# Fitting a minibinder to a YukD family protein

An exposed strand offers backbone groups for hydrogen bonding, while the helix beside it mixes greasy, polar and charged side chains. A binder that covers both has to make up for the water it displaces from each. This is the problem posed by our target, a YukD family type VII secretion protein from Latilactobacillus.

The target sequence is: MVKKTSIAIALQYQTQSFDLQVPRYVTTQRLESLIALNLQQLKIELPQQWRLSLQGKQLRLAPDQLLANYPVSDGDQFIIQEVVENKHDTNQ

The starting minibinder, 85 residues long, is: SIPEEKEELLEEVTKLFSKYGDVKVIRYEGVKVVIVRVSKKKVDEIAEKLDKIVEKYERLWPYIDQYILYVPNTDSAYFFFFLKQ

Predicted structure:
Amino acid sequence: MVKKTSIAIALQYQTQSFDLQVPRYVTTQRLESLIALNLQQLKIELPQQWRLSLQGKQLRLAPDQLLANYPVSDGDQFIIQEVVENKHDTNQ
Amino acid sequence: SIPEEKEELLEEVTKLFSKYGDVKVIRYEGVKVVIVRVSKKKVDEIAEKLDKIVEKYERLWPYIDQYILYVPNTDSAYFFFFLKQ
Repeated sequence: MVKKTSIAIALQYQTQSFDLQVPRYVTTQRLESLIALNLQQLKIELPQQWRLSLQGKQLRLAPDQLLANYPVSDGDQFIIQEVVENKHDTNQ
Repeated sequence: SIPEEKEELLEEVTKLFSKYGDVKVIRYEGVKVVIVRVSKKKVDEIAEKLDKIVEKYERLWPYIDQYILYVPNTDSAYFFFFLKQ
């Protein structure tokens, strides 16, 4: 099941690359939640707001779309990007 | 019943994972998650055995997420097994 419904990707964050095996049939938002949990196990802090993007592909990952709906292949690189817009005030 | 099958599946996965490392079971965003840290050398063996367990629970396939994190520069990988409600 893992190999049949999953893909192997690389995740880029702060000059580090993490190899992951991730499910294809999850939303982008769910995948981001899984990544946050994983990095928490490694005691790695993420920015307060962040998103995933694909390196080298002209794709926007919508939060409610399944990863399987995108042309993502084994070995693709995902990038954790801090979302920094009008974040001068403290919003919680 | 679906709830009974979910408990049976969690027990089988926990039992499998415990053979390879210390298992942590948590709730994350309302979902039960079974976590184990294992040697990277054992990942294929564990994934194959996990696959055989999951195949027995066809009705639960929509509720299952599986995730593997390979820790860079170590011999460690993490298995995450999610069972949604």

All structures here are predicted, and each reported effect rests on a computed assessment of the interface, not on a measurement.

At the start, the binder's third strand pairs with the target's strand at D19 and Q21, and its sheet lies against the target helix that carries R30, L34, L37, N38, Q41 and L42. Each trial mutates the parent, meaning the best design so far, and is compared with it.

## E55H and L69R

Binder E55, in the second helix, has no steady target contact, while L69, in the third strand, lies against target F18, L20, N38 and L42. What happens when they become histidine and arginine?

The pair is strongly disfavored by the calculation and is dropped. No reliable bound arrangement emerges, so there are no new contacts to inspect. Pushing a charge into the largely nonpolar surroundings of position 69 is a plausible cause, although the trial does not separate the two mutations.

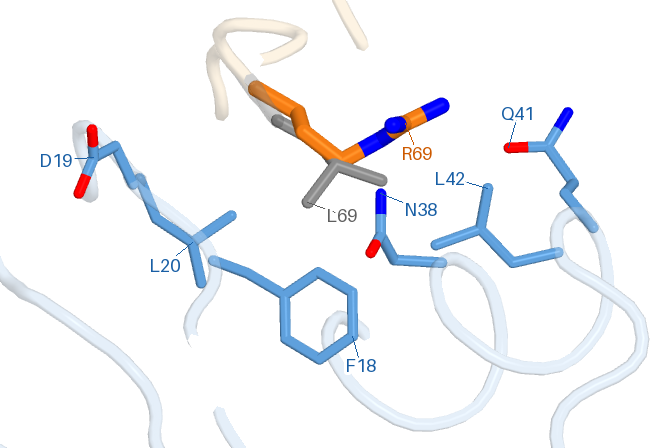
L69R is shown with the old side chain in gray, the new one in orange, and target residues including F18, L20, N38 and L42 in blue. In every panel, a dashed line is a polar contact in that particular model; only those that persist from model to model count as bonds in the text.

## Y67V

On the same binder strand, Y67 touches target L20, V22, L34, I35 and N38. How does a much smaller valine fare in its place?

It is expected to help greatly, and Y67V enters the parent. Valine touches only target L34 and N38. Elsewhere, binder I35 meets target Q41, while binder Y28 and E29 lose their hydrogen bonds to target S33. The tyrosine ring may be too bulky for the space between strand and helix: touching more residues need not mean fitting better.

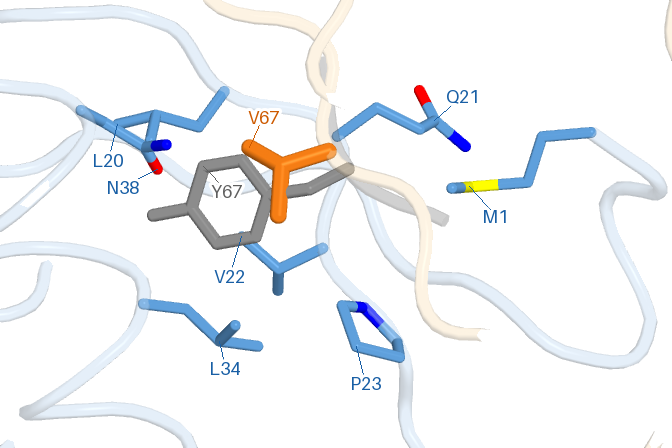
Y67V is shown among target L20, V22, L34 and N38.

## L69Q

In this parent, binder L69 rests against target L20, N38 and L42. What comes of glutamine, similar in size but polar at its tip?

The mutation is computed to be unfavorable, so leucine stays. Glutamine keeps the same neighbors and adds a hydrogen bond to the backbone of target N38. That bond probably fails to repay the cost of taking an amide out of water and placing it between leucines.

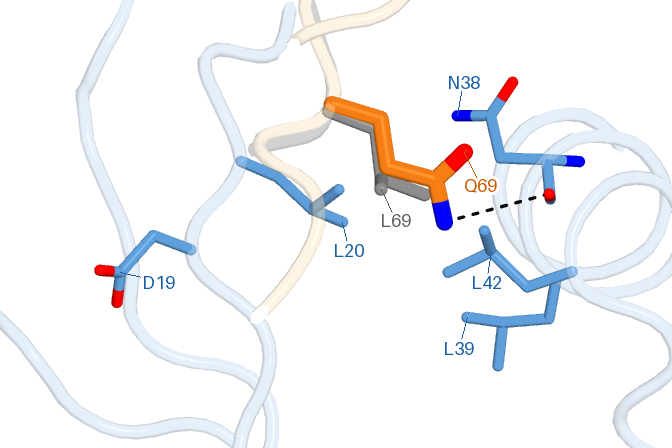
L69Q appears beside target L20, N38 and L42.

## Y70S

Binder Y70 pairs backbone to backbone with target D19 and also leans against that residue. Does shrinking it to serine matter?

The calculation strongly disfavors it, and the parent keeps tyrosine. Serine preserves the backbone hydrogen bond but loses the packing against D19. A larger side chain may shelter the strand pairing from water, and serine is also less inclined to form a strand.

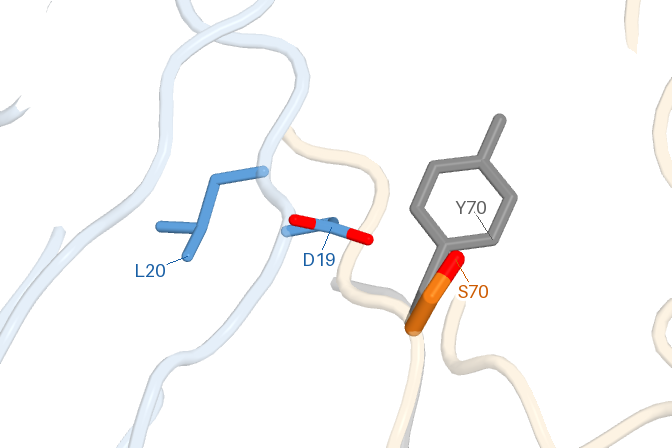
Y70S is drawn with target D19 and L20.

## K24I

Binder K24, in the first strand, only grazes target Q41 in this parent. What is the effect of isoleucine here?

It is expected to hurt and is not kept. Isoleucine makes equally marginal contact with Q41, so the contacts do not explain the result.

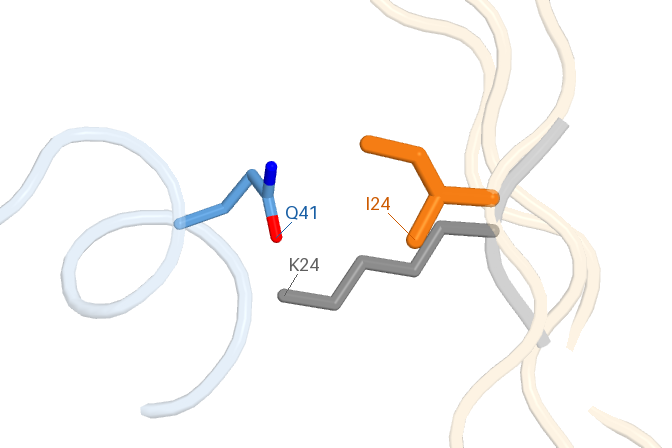
K24I is shown near target Q41.

## V67Q

Binder V67 sits against target L34 and N38. How does the longer, polar glutamine compare?

The calculation rates the two about equally, and valine remains. Glutamine reaches target V22, P23 and L34 and hydrogen bonds to N38. Binder K24, I26 and Y28 also gain contacts, while binder I35 loses its own. The cost of burying an amide may offset these gains.

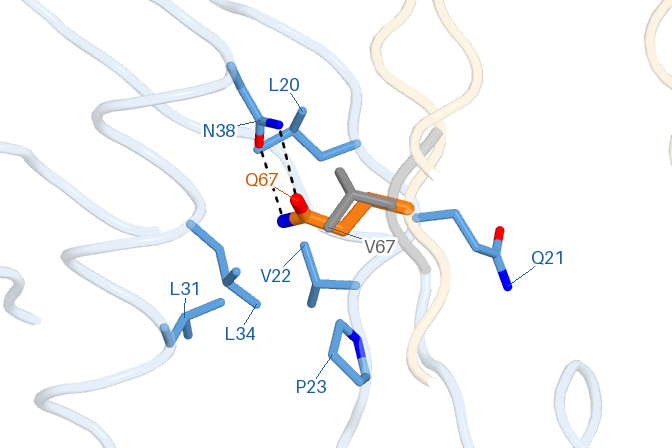
V67Q appears among target V22, P23, L34 and N38.

## I68M

Binder I68 shares a backbone hydrogen bond with target Q21 and presses against it. What follows from methionine, another nonpolar residue?

This mutation is computed to be highly unfavorable, so isoleucine is retained. Both the hydrogen bond and the packing persist, leaving no explanation in the contacts. One possibility is that a flexible, unbranched side chain steadies the paired strand less well.

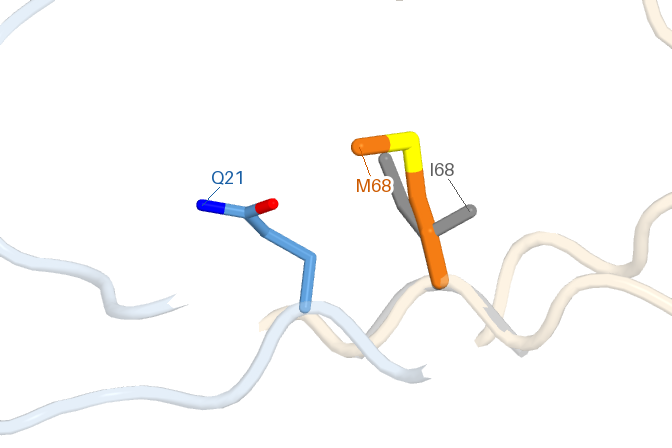
I68M is shown alongside target Q21.

## F80V

From the binder's fourth strand, F80 covers target N38 and Q41. What happens when its ring gives way to valine?

The change is disfavored by the calculation, and F80 stays. Valine only brushes target L37 and N38, and binder I35 loses touch with Q41, although binder E29, V33 and L69 pick up contacts. Valine is probably too short to span the gap from sheet to helix.

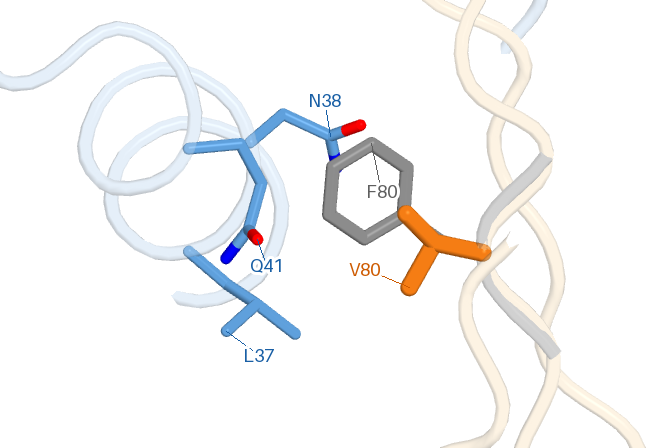
F80V is drawn opposite target L37, N38 and Q41.

## I35N

The binder's I35, in its second strand, touches target Q41. How does asparagine fare opposite that polar partner?

It is expected to hurt badly and is discarded. The prediction cannot place this binder on the target with confidence. Since asparagine suits strands less well than isoleucine does, the damage may lie in the binder's own sheet.

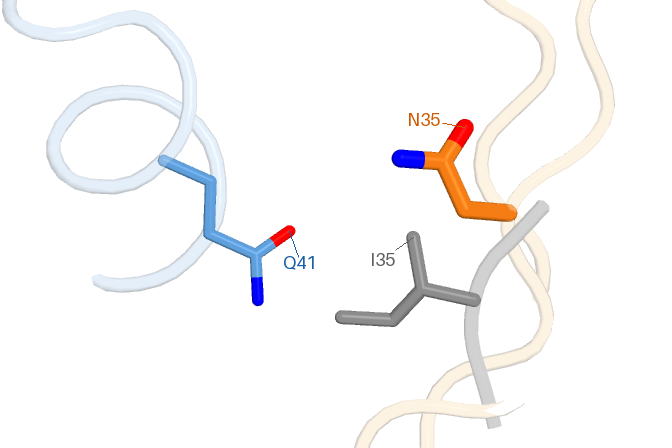
I35N is shown with target Q41.

## V54L and Q66V

Binder V54, in the second helix, makes no consistent target contact, and Q66, in the third strand, skims target Q21, V22 and P23. What do leucine at 54 and valine at 66 do together?

The combination is favored by the calculation, and both mutations join the parent. L54 now touches target M1, and V66 touches target V2. Binder D51 gains hydrogen bonds to the backbone of target V2 and K3, while binder I35 leaves Q41. The pair seems to give the target's N-terminus a nonpolar resting place, though neither mutation can be credited alone.

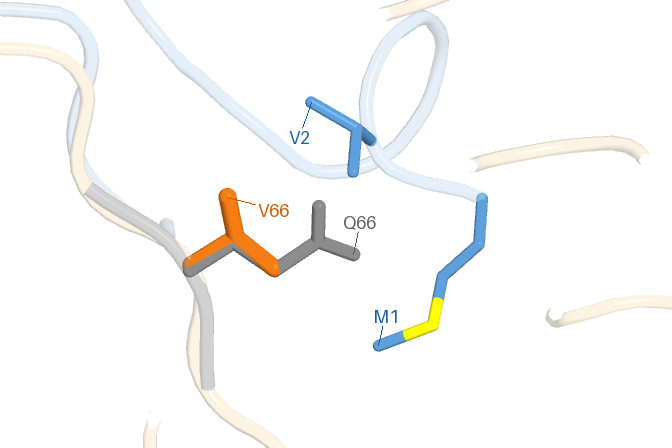
Q66V appears next to target M1 and V2.

## V31D

Binder V31, in the second strand, is just within reach of target R30. What does a negative charge do here?

Aspartate is computed to be favorable and is carried forward. D31 forms a salt bridge with R30, the likely source of the gain, since valine has nothing to offer the arginine's charge. Binder K24 also hydrogen bonds to target Q41, and binder Y28 and V71 settle against target S33 and L42, respectively.

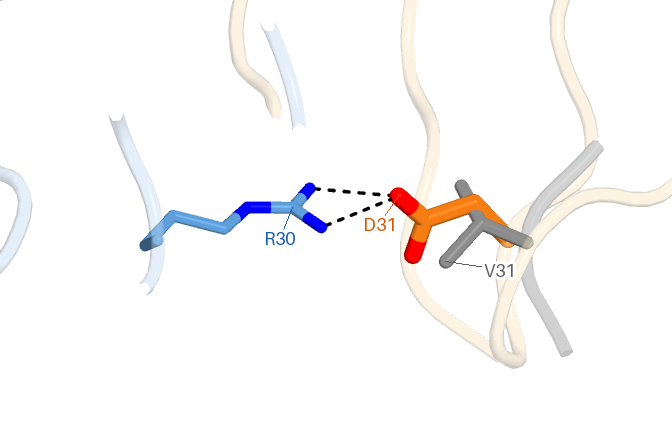
V31D is shown beside target R30.

## Y28N and Y70I

Binder Y28, in the first strand, lies over target S33 and L37 and hydrogen bonds to the S33 backbone, while binder Y70 pairs with target D19. What if they become asparagine and isoleucine?

Together they are expected to make little difference, and the parent is unchanged. N28 touches only L37, and binder V71 and F80 lose contact with target L42 and L37, respectively. I70 keeps both the backbone bond and the packing against D19. Set beside the serine result, this suggests that position 70 needs bulk or strand preference more than a ring, although the two mutations could mask each other.

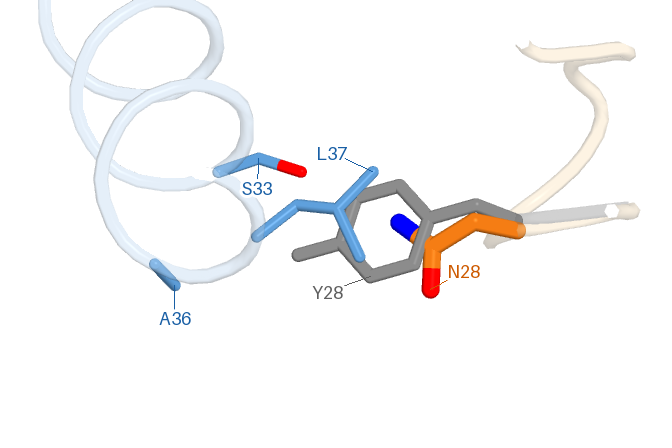
Y28N is drawn with target S33, A36 and L37.

## E29G

Binder E29 hydrogen bonds to target S33 from a loop. What follows when glycine removes the side chain altogether?

The effect is computed to be about neutral, and E29 stays. Glycine has no lasting target contact, so the lost bond is probably worth little, perhaps because water can replace it.

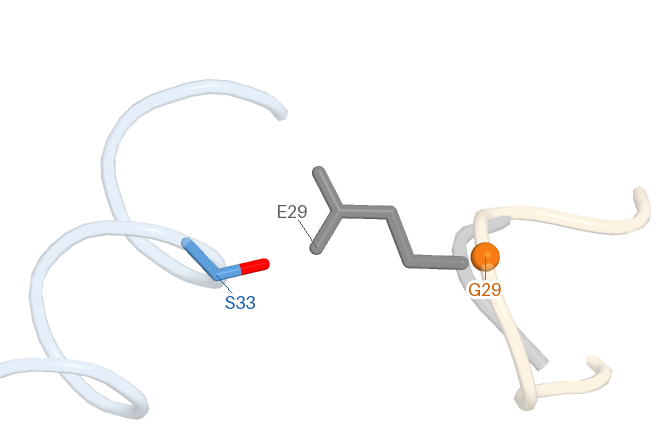
E29G is shown near target S33.

## I68L and L69I

Binder I68 pairs with target Q21, and L69 nestles among target F18, L20, N38 and L42. What happens when the two side chains trade places?

The calculation has no real preference, so the parent stands. Each position keeps its contacts, including the backbone bond to Q21. Branched nonpolar residues of this size appear interchangeable here, at least when swapped together.

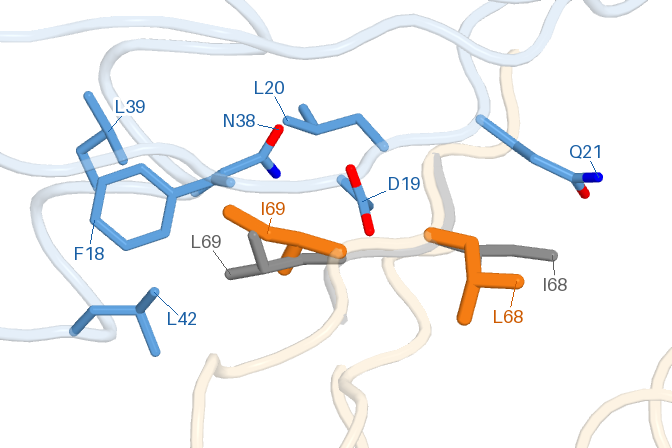
I68L and L69I appear with target F18, L20, Q21, N38 and L42.

## V67T

Binder V67 still contacts target L34 and N38. How does threonine, with a hydroxyl in place of one methyl group, compare?

It is expected neither to help nor to hurt, and is not adopted. Threonine stays against L34 and hydrogen bonds to N38, while binder Y78 loses contact with target L42. As with glutamine, a polar group may be tolerated because N38 supplies a partner.

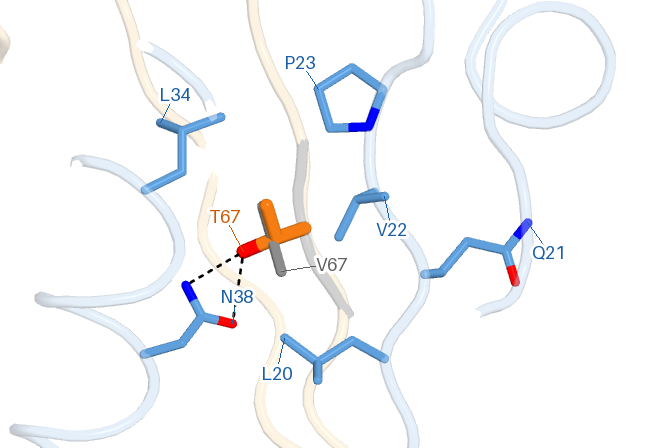
V67T is shown with target residues including L34 and N38.

## E29Q

Binder E29 offers a charged carboxylate to target S33. Does a neutral amide change the picture?

The computed result is much the same, and glutamate remains. Glutamine also hydrogen bonds to S33. Together with the glycine trial, this suggests that neither the charge nor the bond matters much.

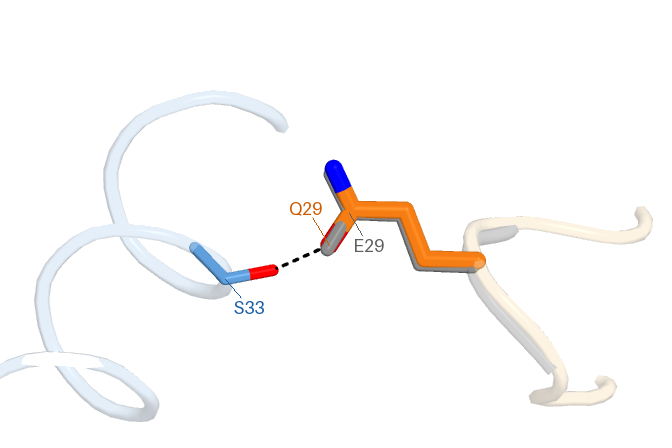
E29Q is drawn beside target S33.

## V33W

Binder V33, in the second strand, meets target L37. What does the broad ring system of tryptophan do there?

It is disfavored by the calculation, and valine is kept. Tryptophan still touches L37, and binder I35 regains target Q41, but binder I26 loses L37 and binder Y28 loses its hold on target S33. The large ring probably crowds its neighbors away from the helix.

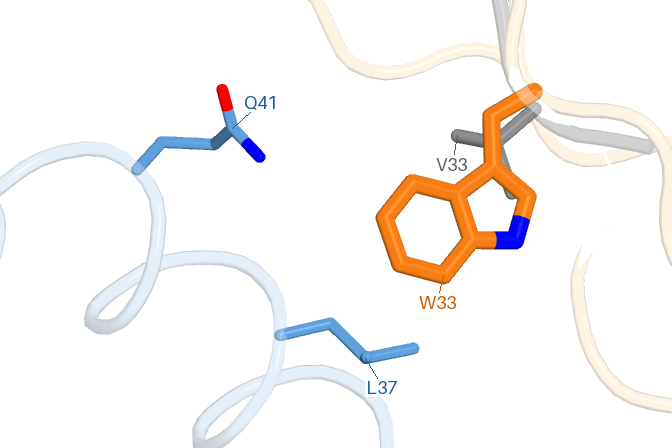
V33W appears opposite target L37 and Q41.

## V67I

With binder V67 against target L34 and N38, what does the extra carbon of isoleucine bring?

The mutation is computed to be roughly neutral, leaving the parent in place. Isoleucine keeps both contacts and extends to target V22 and P23. There seems to be room for modest growth but no reward for it.

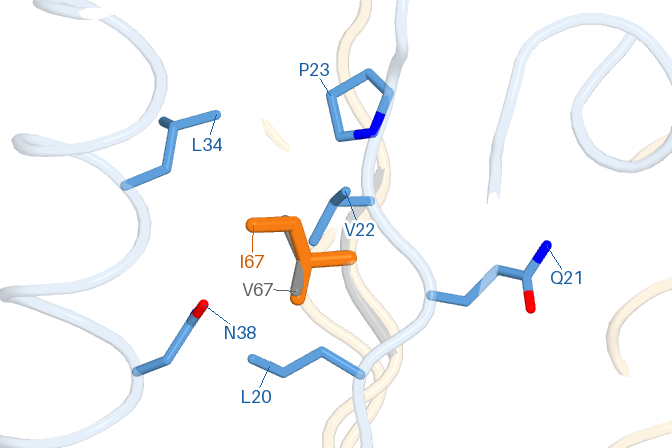
V67I is shown among target V22, P23, L34 and N38.

## The design with V31D, V54L, Q66V and Y67V

The best design overall carries these four mutations. The calculation strongly favors it over the start and predicts its interface with confidence.

Its sequence is: SIPEEKEELLEEVTKLFSKYGDVKVIRYEGDKVVIVRVSKKKVDEIAEKLDKILEKYERLWPYIDVVILYVPNTDSAYFFFFLKQ

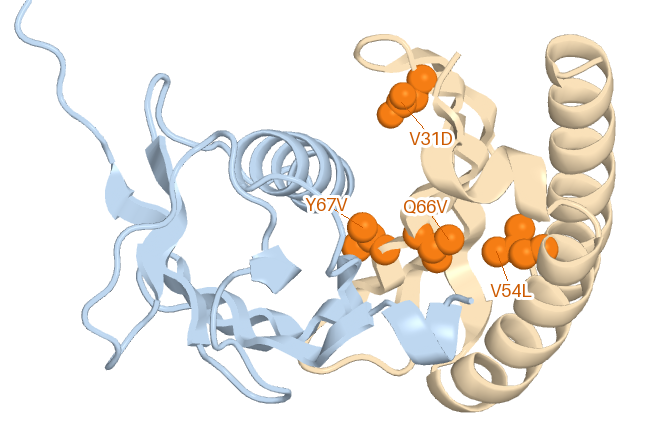
The whole final complex is shown with the target in pale blue, the binder in pale orange, and the side chains that differ from the start as orange spheres.

## What this target wants from a binder

The predictions favor a binder strand that pairs with target D19 and Q21 and carries well-fitted side chains. They prefer a small or medium residue at binder position 67, isoleucine or leucine at 68 and 69, and a substantial strand-forming residue at 70, such as tyrosine or perhaps isoleucine.

Against the target helix, they favor keeping the binder's long-reaching F80, compact V33, nonpolar I35 and polar K24. Around the edges, they favor aspartate at binder position 31 opposite target R30, and the nonpolar pair L54 and V66 against target M1 and V2. Binder position 29 appears permissive.

The changes predicted to be worth avoiding are large rings at binder positions 67 and 33, polar residues at 69 and 35, small ones at 70 and 80, methionine at 68 and isoleucine at 24. An extra hydrogen bond or a wider set of neighbors is not, by itself, expected to strengthen binding.